# Designing a minibinder for a dienelactone hydrolase domain

An exposed β-strand poses a double chemical problem: its backbone needs hydrogen-bond partners, while the greasy side chains around it need cover from water. The target, a dienelactone hydrolase domain-containing protein from Pseudoalteromonas, presented such a strand at Ile73 through Phe78, flanked by helices and loops. All binding outcomes here were predicted from computed models of target and binder together, and neither structures nor outcomes were measured.

Target sequence: MNLVLVNDIFGKTAALKALAEELNAQSIVEPYGGVDMAFYNEQQAYEYFSQHISLDEYVAILQKAIKPLAGNIILIGFSVGASAIWSMSAHPAIKTIV

Starting binder: MTEKEKIAERKTKKIKELLEKLSKKLKGVGAKLEVKDEDEQPLLIGIPIKLSIMDKNYRKKIRKDLKEFLEDYEEVEKE

Predicted structure:
């Protein structure tokens, strides 16, 4: 079983890492390449995400992250992470990621 | 129907029951659950709240509910 957590616009936070540890997640997916951005607030995170990433890019990041996984996959997404999952799932061939 | 097919059908029914149970537990936070192919993969759980700003009590509840679901899911997959 491959559990993947797909986080919100805050990225790789202590809360995300703690949750991944508790749930024994296979991996985490976040938009900023593993950098702890340490945003002061939601507005700063939103502005950065809107200017430098976008939902379309985050979907691409997500697809790339799950492509090498074999076996059953569970995706749990938070806020824009949920949006990325839903955008990816709209594709008809999602059960086979090439 | 083969024995392998009977086992797979039973697992699918159990997983759907687990998803329904989890969906009810997470309804208050507006979570959405979806299975992308006919009966198993991937399982998609979308929570429309940012983890970092989620209320501490909701975060604890969601963590507990997800952990219970994942433990039950793993038991079904062992069959």
């Amino acid at each position: 079983m491959n559990l993947v957590l797909v986080n919100d616009i805050f990225g790789k936070t202590a809360a995300l890492k703690a949750l991944a540890e508790e749930l024994n997640a296979q991996s985490i997916v976040e938009p900023y390449g593993g950098v702890d951005m340490a945003f002061y607030n939601e507005q700063q995170a939103y502005e950065y995400f809107s200017q430098h990433i976008s939902l379309d890019e985050y979907v691409a990041i997500l697809q790339k992250a799950i492509k090498p996984l074999a076996g059953n996959i569970i995706l749990i997404g938070f806020s824009v992470g949920a949006s990325a999952i839903w955008s990816m799932s709209a594709h008809p061939a999602i059960k086979t990621i090439v | 129907m083969t024995e392998k097919e009977k086992i797979a059908e039973r697992k699918t029914k159990k997983i759907k029951e687990l998803l329904e149970k989890l969906s009810k537990k997470l309804k208050g936070v507006g979570a959405k659950l979806e299975v992308k192919d006919e009966d198993e993969q991937p399982l998609l759980i979308g929570i429309p709240i940012k983890l970092s700003i989620m209320d501490k009590n909701y975060r604890k509840k969601i963590r507990k509910d997800l952990k219970e679901f994942l433990e039950d899911y793993e038991e079904v997959e062992k069959e």

The 79-residue binder paired its second strand with the target's, laid the following loop near target Phe10, and rested its second helix against target Met1, Leu19 and Leu23. Each variant was built on and compared with the best design so far, initially this one. Edited positions always belong to the binder.

## Isoleucine 45 to methionine, isoleucine 47 to threonine

Both isoleucines made backbone hydrogen bonds across the paired strands, with Ile45 covering target Ile76 and Ile47 covering target Phe78. Predicted affinity fell sharply, and no reliable complex emerged. Flexible methionine and polar threonine may have supported the pairing poorly, though their effects could not be separated.

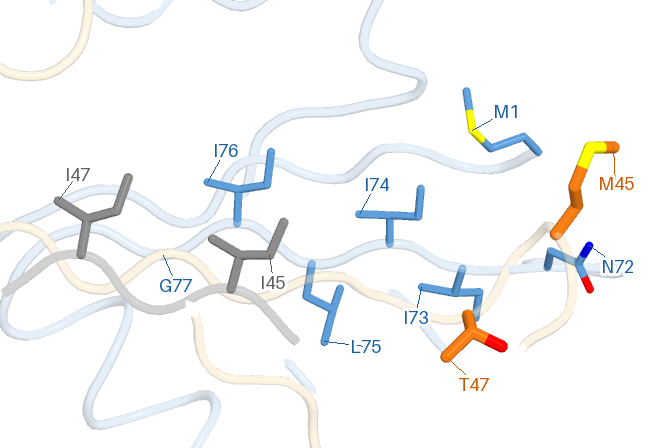
Ile45 to methionine and Ile47 to threonine, laid onto the earlier pose near target Ile73 through Gly77, with old side chains gray, new ones orange and target residues blue. The close-ups each come from a single predicted structure, whose polar contacts are dashed; some don't hold up in repeat predictions, and the text doesn't count them.

## Glutamate 74 to arginine, glutamate 77 to serine

On the second helix, Glu74 touched target Met1 and Glu77 hydrogen-bonded to target Asn72. Predicted affinity held steady. Arg74 kept Met1 and bonded to the backbone of target Leu23, while Ser77 made no lasting contact, perhaps an even trade.

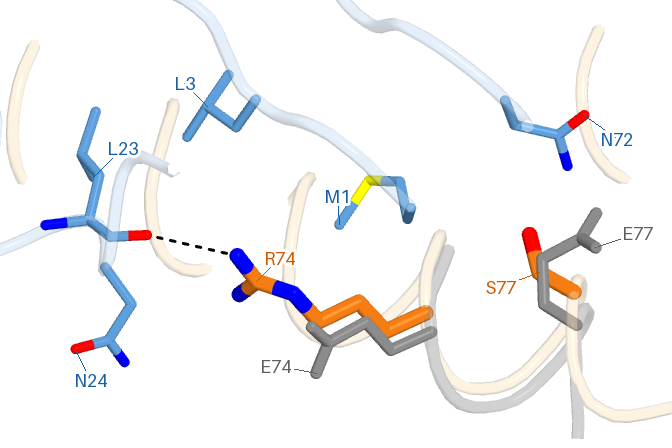
Glu74 to arginine and Glu77 to serine near target Met1, Leu23 and Asn72.

## Leucine 51 to glutamine, leucine 70 to tyrosine

Loop residue Leu51 nestled among target Ala15, Leu16, Leu19 and Phe78, its backbone bonded to Asp8. Helical Leu70 covered target Met1, Leu3 and Leu23. The calculation strongly disfavored this variant. The binder shifted, Gln51 left the pocket, Tyr70 lost Leu23, and strand pairing with target Leu75 broke. Adding polar groups to two greasy patches together was the likely problem.

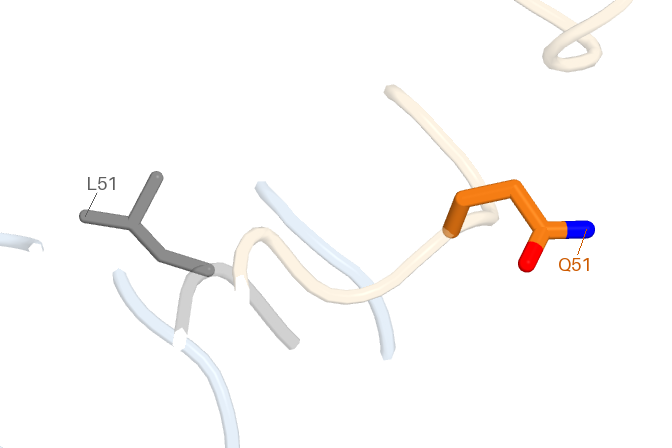
Leu51 to glutamine, with the old binder laid onto the new pose and no target residue near enough to draw.

## Lysine 50 to glutamate, leucine 70 to phenylalanine

Lys50 lay against target Asp8, Ile9, Phe10 and Ser79 and formed a salt bridge with Glu42, while Leu70 occupied its hydrophobic patch. Predicted affinity fell. Glu50 bonded to Ser79 but placed negative charge beside Glu42, and Phe70 extended onto target Ile74 and Ile76. Repulsion was a plausible cause, although the larger ring could have contributed.

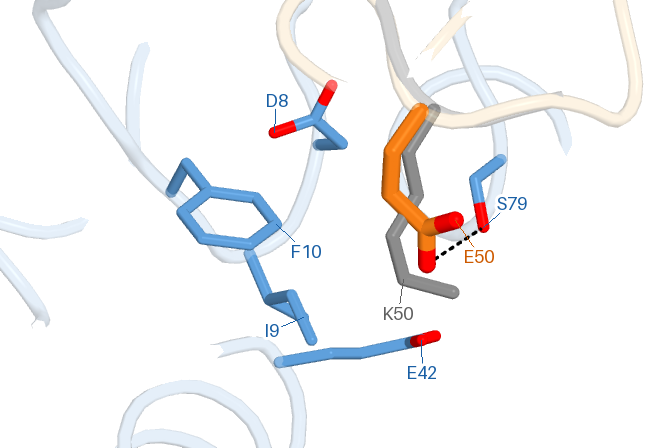
Lys50 to glutamate beside target Asp8, Phe10, Glu42 and Ser79.

## Proline 42 to glycine, phenylalanine 69 to tyrosine

Pro42, just before the pairing strand, rested on target Ile73, and helical Phe69 grazed target Ile74. The calculation showed no preference. Both replacements only brushed the target, suggesting that the proline's contact was dispensable.

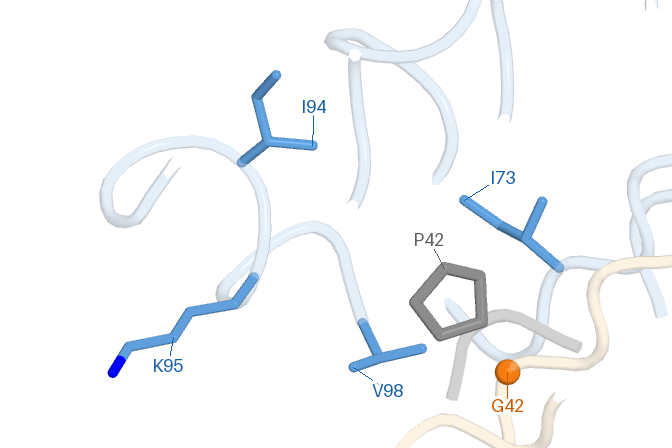
Pro42 to glycine near target Ile73 and Val98.

## Proline 48 to alanine, leucine 51 to glutamine

In the loop, Pro48 skimmed target Ser79 and Leu51 filled its pocket. Predicted affinity was essentially unchanged. Gln51 again withdrew as the binder shifted, but Ala48 met target Ala82, and binder Lys32 bonded to the backbone of target Ile85 and Trp86. These contacts may have compensated, so glutamine alone need not explain the earlier large drop.

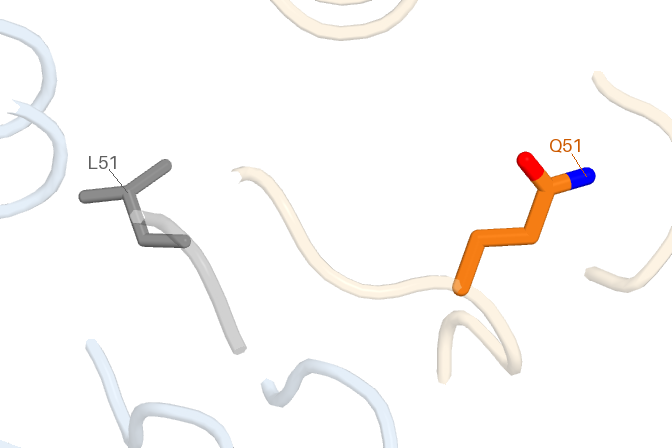
Leu51 to glutamine, with the old binder superposed on the new pose and no target residue within drawing range.

## Glutamate 34 to lysine, lysine 50 to histidine

Loop residue Glu34 touched target Trp86, and Lys50 paired with target Glu42. The variant was neither favored nor disfavored by the calculation. Lys34 made only glancing contacts. His50 kept most of lysine's packing and hydrogen-bonded to Glu42, suggesting that a donor could stand in for the salt bridge.

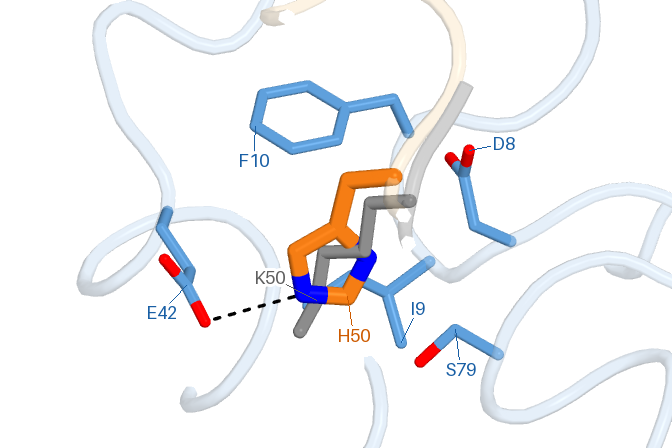
Lys50 to histidine among target Asp8, Ile9, Phe10 and Glu42.

## Lysine 32 to tyrosine, arginine 59 to glutamate

Lys32, on the first strand, leaned on target Trp86, while helical Arg59 scarcely reached target Ala15. Predicted affinity stayed level. Tyr32 only grazed Trp86 and Glu59 found no stable partner, as might be expected of peripheral positions.

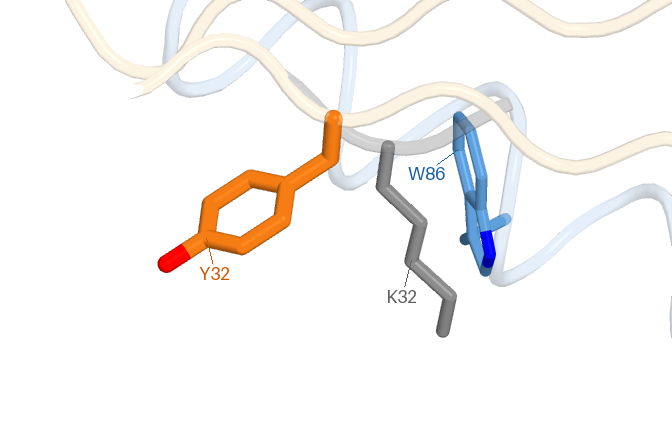
Lys32 to tyrosine beside target Trp86.

## Tyrosine 73 to aspartate, glutamate 74 to lysine

Both helix residues touched target Met1, and Tyr73 also covered target Ile74. Little changed in predicted affinity. Both replacements lost Met1, but binder Leu70 picked up Ile74, possibly offsetting the missing ring.

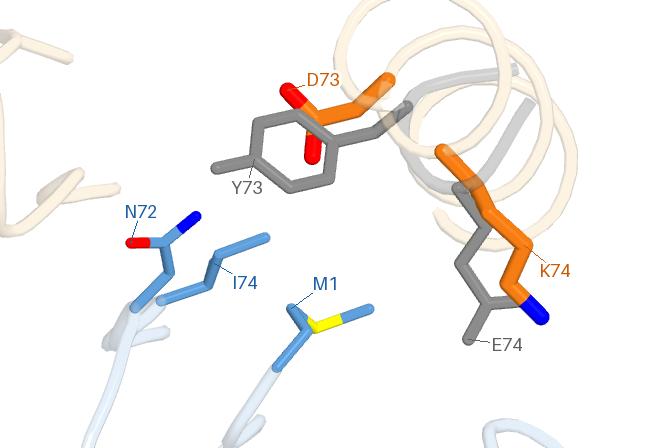
Tyr73 to aspartate and Glu74 to lysine near target Met1, Asn72 and Ile74.

## Leucine 44 to tyrosine, isoleucine 53 to lysine

Leu44, on the pairing strand, faced target Leu75, Ile85 and Trp86. Loop residue Ile53 touched target Phe10. Predicted affinity rose, making this the best design so far, and both edits were carried forward. Tyr44 retained Leu75 and Ile85 and reached target Met88 and Ser89, while Lys53 kept Phe10 and added a salt bridge to target Glu42. Broader coverage, complementary charge or both could explain the gain.

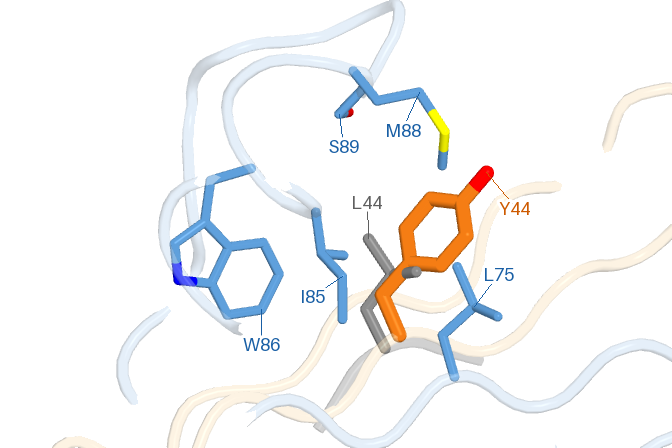
Leu44 to tyrosine against target Leu75, Ile85, Trp86, Met88 and Ser89.

## Proline 48 to asparagine, leucine 51 to phenylalanine

Pro48 lay at the fringe of target Ser79, and Leu51 sat in its hydrophobic pocket. Predicted affinity hardly moved. Asn48 remained marginal, while Phe51 kept target Ala15, Leu19 and the Asp8 bond but lost Leu16 and Phe78. Extra bulk apparently offered no better fit.

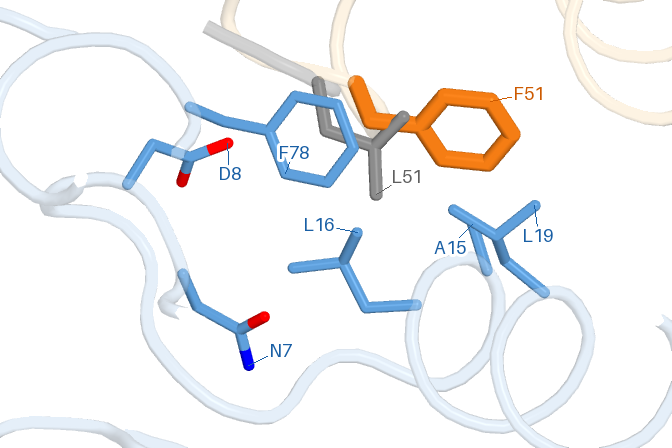
Leu51 to phenylalanine near target Asp8, Ala15, Leu16, Leu19 and Phe78.

## Leucine 43 to valine, glutamate 77 to lysine

Leu43 paired with the backbone of target Ile73 and Leu75 and covered Ile74. Glu77 bonded to target Asn72. The calculation favored the variant, which became the best design so far with both edits retained. Val43 preserved leucine's contacts, and Lys77 both bonded to Asn72 and lay against it. Valine's preference for β-strands may have helped, as may lysine's added packing.

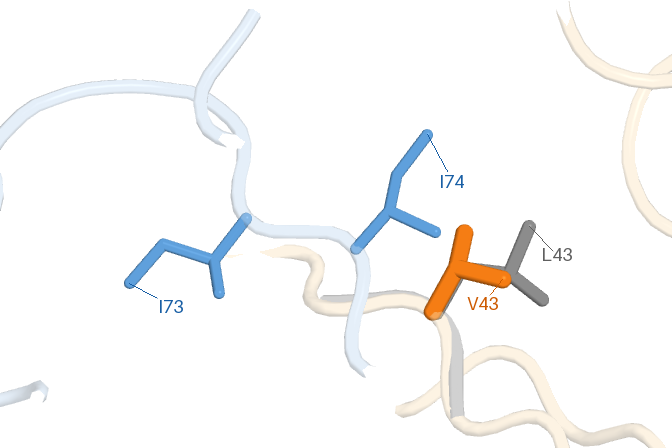
Leu43 to valine beside target Ile73 and Ile74.

## Glutamate 34 to lysine, leucine 51 to phenylalanine

Glu34 now only skimmed target Ser89, while Leu51 still occupied its pocket. Predicted affinity dropped. Lys34 touched target Trp86 and bonded to Ser89, but Phe51 missed target Leu16 and binder Tyr44 lost target Met88. Each edit had appeared in a neutral variant, so the cost may have depended on context.

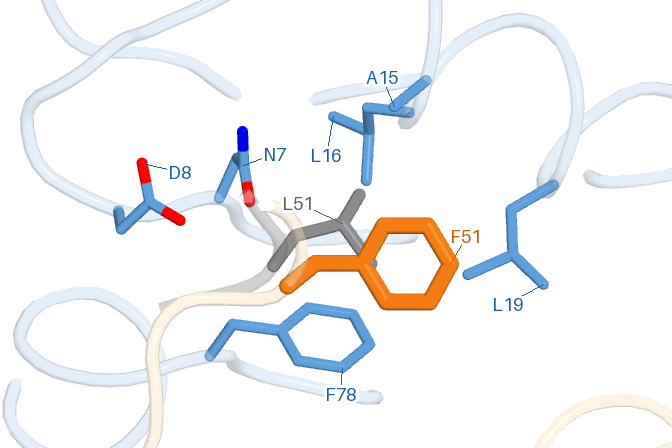
Leu51 to phenylalanine in the pocket of target Ala15, Leu16, Leu19 and Phe78.

## Valine 43 to isoleucine, leucine 51 to phenylalanine

Val43 covered target Ile74 from the pairing strand, and Leu51 met target Ala15, Leu16, Leu19 and Phe78. This variant was disfavored by the calculation. Both replacements kept the same partners, leaving the decline largely unexplained, although binder Lys53, Leu70 and Lys77 each lost some packing.

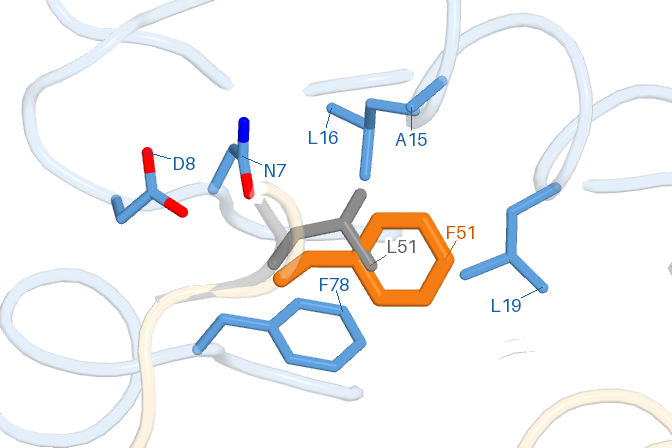
Leu51 to phenylalanine among target Asp8, Ala15, Leu19 and Phe78.

## Lysine 32 to serine, arginine 63 to glutamate

Lys32 by now only brushed target Trp86 and Ser89, and helical Arg63 rested on target Glu22. Predicted affinity remained similar. Ser32 stayed marginal, while Glu63 touched target Leu19 and approached Glu22. Like charges seemed tolerable here, perhaps because water screened them.

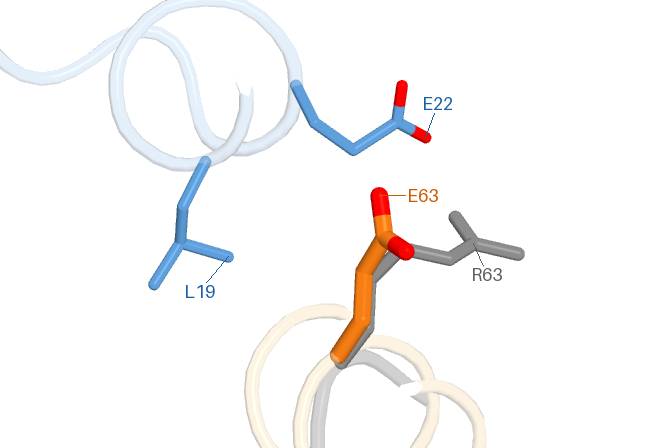
Arg63 to glutamate near target Leu19 and Glu22.

## Methionine 54 to arginine, leucine 66 to glutamine

Met54 covered target Phe78 from the loop, and Leu66 covered target Leu23 and Ile76 from the helix. Predicted affinity fell steeply, and the binder had no dependable placement. Burying charged or polar groups against these nonpolar residues was probably costly, though either edit could have dominated.

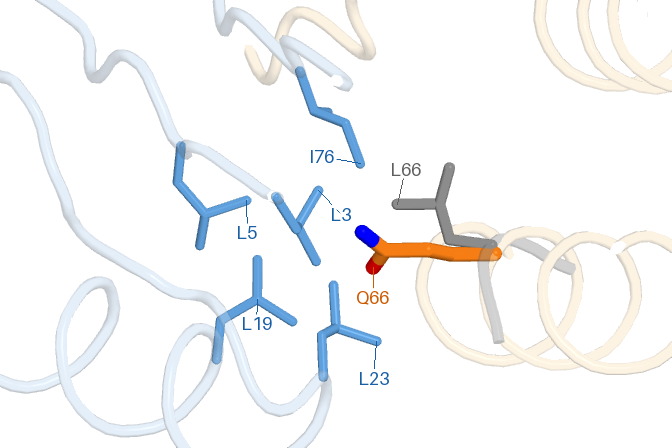
Leu66 to glutamine, laid onto the earlier pose near target Leu19, Leu23 and Ile76.

## Lysine 32 to isoleucine, lysine 67 to tyrosine

Both lysines made slight contacts, Lys32 with target Trp86 and Ser89, and helical Lys67 with target Glu22 and Leu23. The calculation was indifferent. Ile32 settled on Trp86 and Tyr67 on Leu23, but binder Tyr44 lost contact with Trp86, so the added packing may have been partly an exchange.

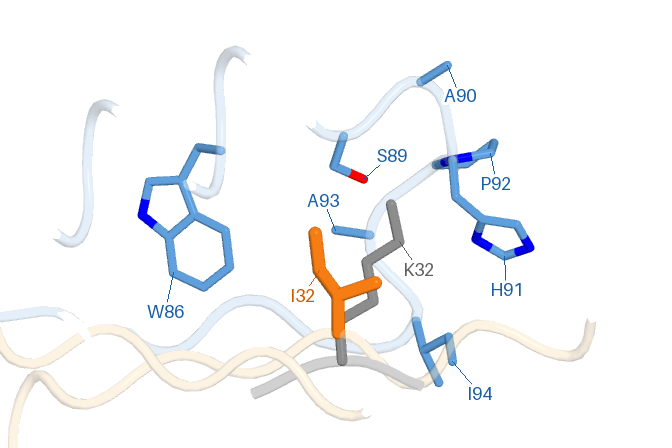
Lys32 to isoleucine near target Trp86 and Ser89.

## Isoleucine 47 to alanine, isoleucine 49 to alanine

Ile47 paired with target Gly77 and Ser79 and touched Phe78, while loop residue Ile49 grazed Phe78 and Ser79. Predicted affinity was about the same. Ala47 kept the backbone bonds and Phe78 contact, and Ala49 remained peripheral. Position 47 apparently worked mainly through its backbone, which cast more suspicion on Met45 in the first variant without clearing Thr47.

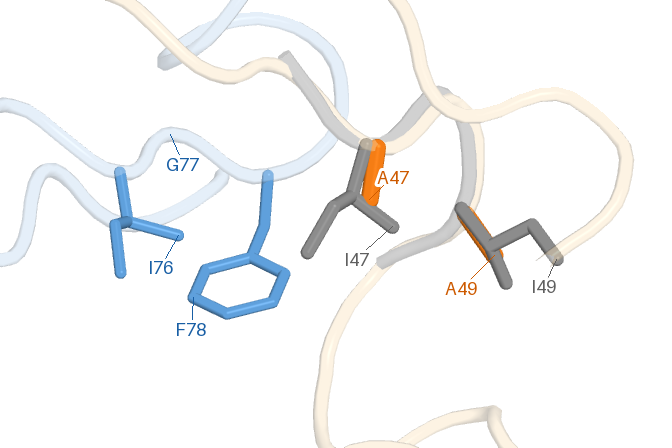
Ile47 and Ile49 to alanine near target Ile76, Gly77 and Phe78.

## Lysine 32 to serine, serine 52 to tryptophan

Lys32 skimmed target Trp86 and Ser89, and loop residue Ser52 scarcely met target Asp8 and Phe10. Predicted affinity declined. Trp52 lay against Phe10 and target Glu42, while binder Leu70 lost target Ile74. Since Ser32 had appeared in a neutral variant, the bulky tryptophan was the likelier cause, perhaps by straining the loop.

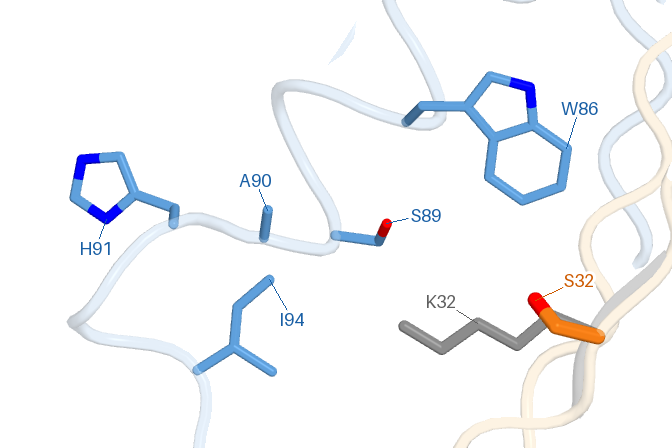
Lys32 to serine near target Trp86 and Ser89.

## What this target wants from a binder

The best design overall carried leucine 43 to valine, leucine 44 to tyrosine, isoleucine 53 to lysine and glutamate 77 to lysine. Its predicted affinity was far above that of the start, and its interface was modeled with confidence.

Final binder: MTEKEKIAERKTKKIKELLEKLSKKLKGVGAKLEVKDEDEQPVYIGIPIKLSKMDKNYRKKIRKDLKEFLEDYEEVKKE

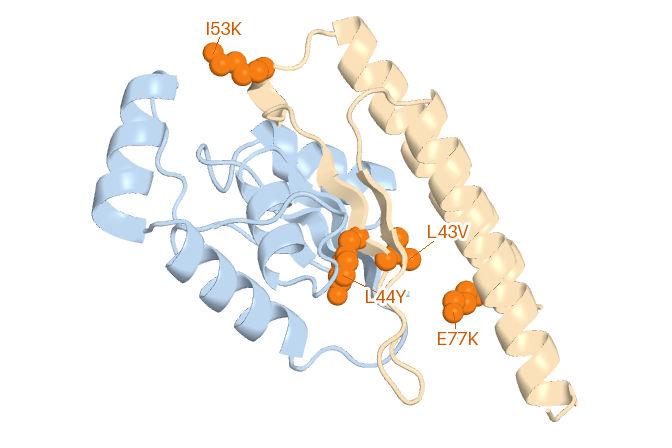
The final complex, with the target pale blue, the binder pale orange and side chains changed from the start shown as orange spheres.

The predictions favored a strand whose positions 43, 45 and 47 paired with the backbone of target Ile73 through Ser79. The best design used valine at 43 and isoleucine at 45, while alanine sufficed at 47. Tyrosine at 44 spread across target Leu75 and the region from Ile85 to Ser89.

Beside the strand, the calculation favored nonpolar cover: Leu51 in the pocket by target Leu16 and Leu19, Met54 on target Phe78, and Leu66 and Leu70 over target Leu23. Target Glu42 was suited by lysines at 50 and 53, with histidine tolerated at 50, and target Asn72 by lysine at 77. Peripheral positions such as 32, 59 and 67 appeared permissive.

The predictions argued against polar replacements at two hydrophobic anchors together, an acid at 50, and bulky rings at 51 or 52. Because edits came in pairs, these preferences remained inferences, but additional contacts alone did not reliably raise predicted affinity.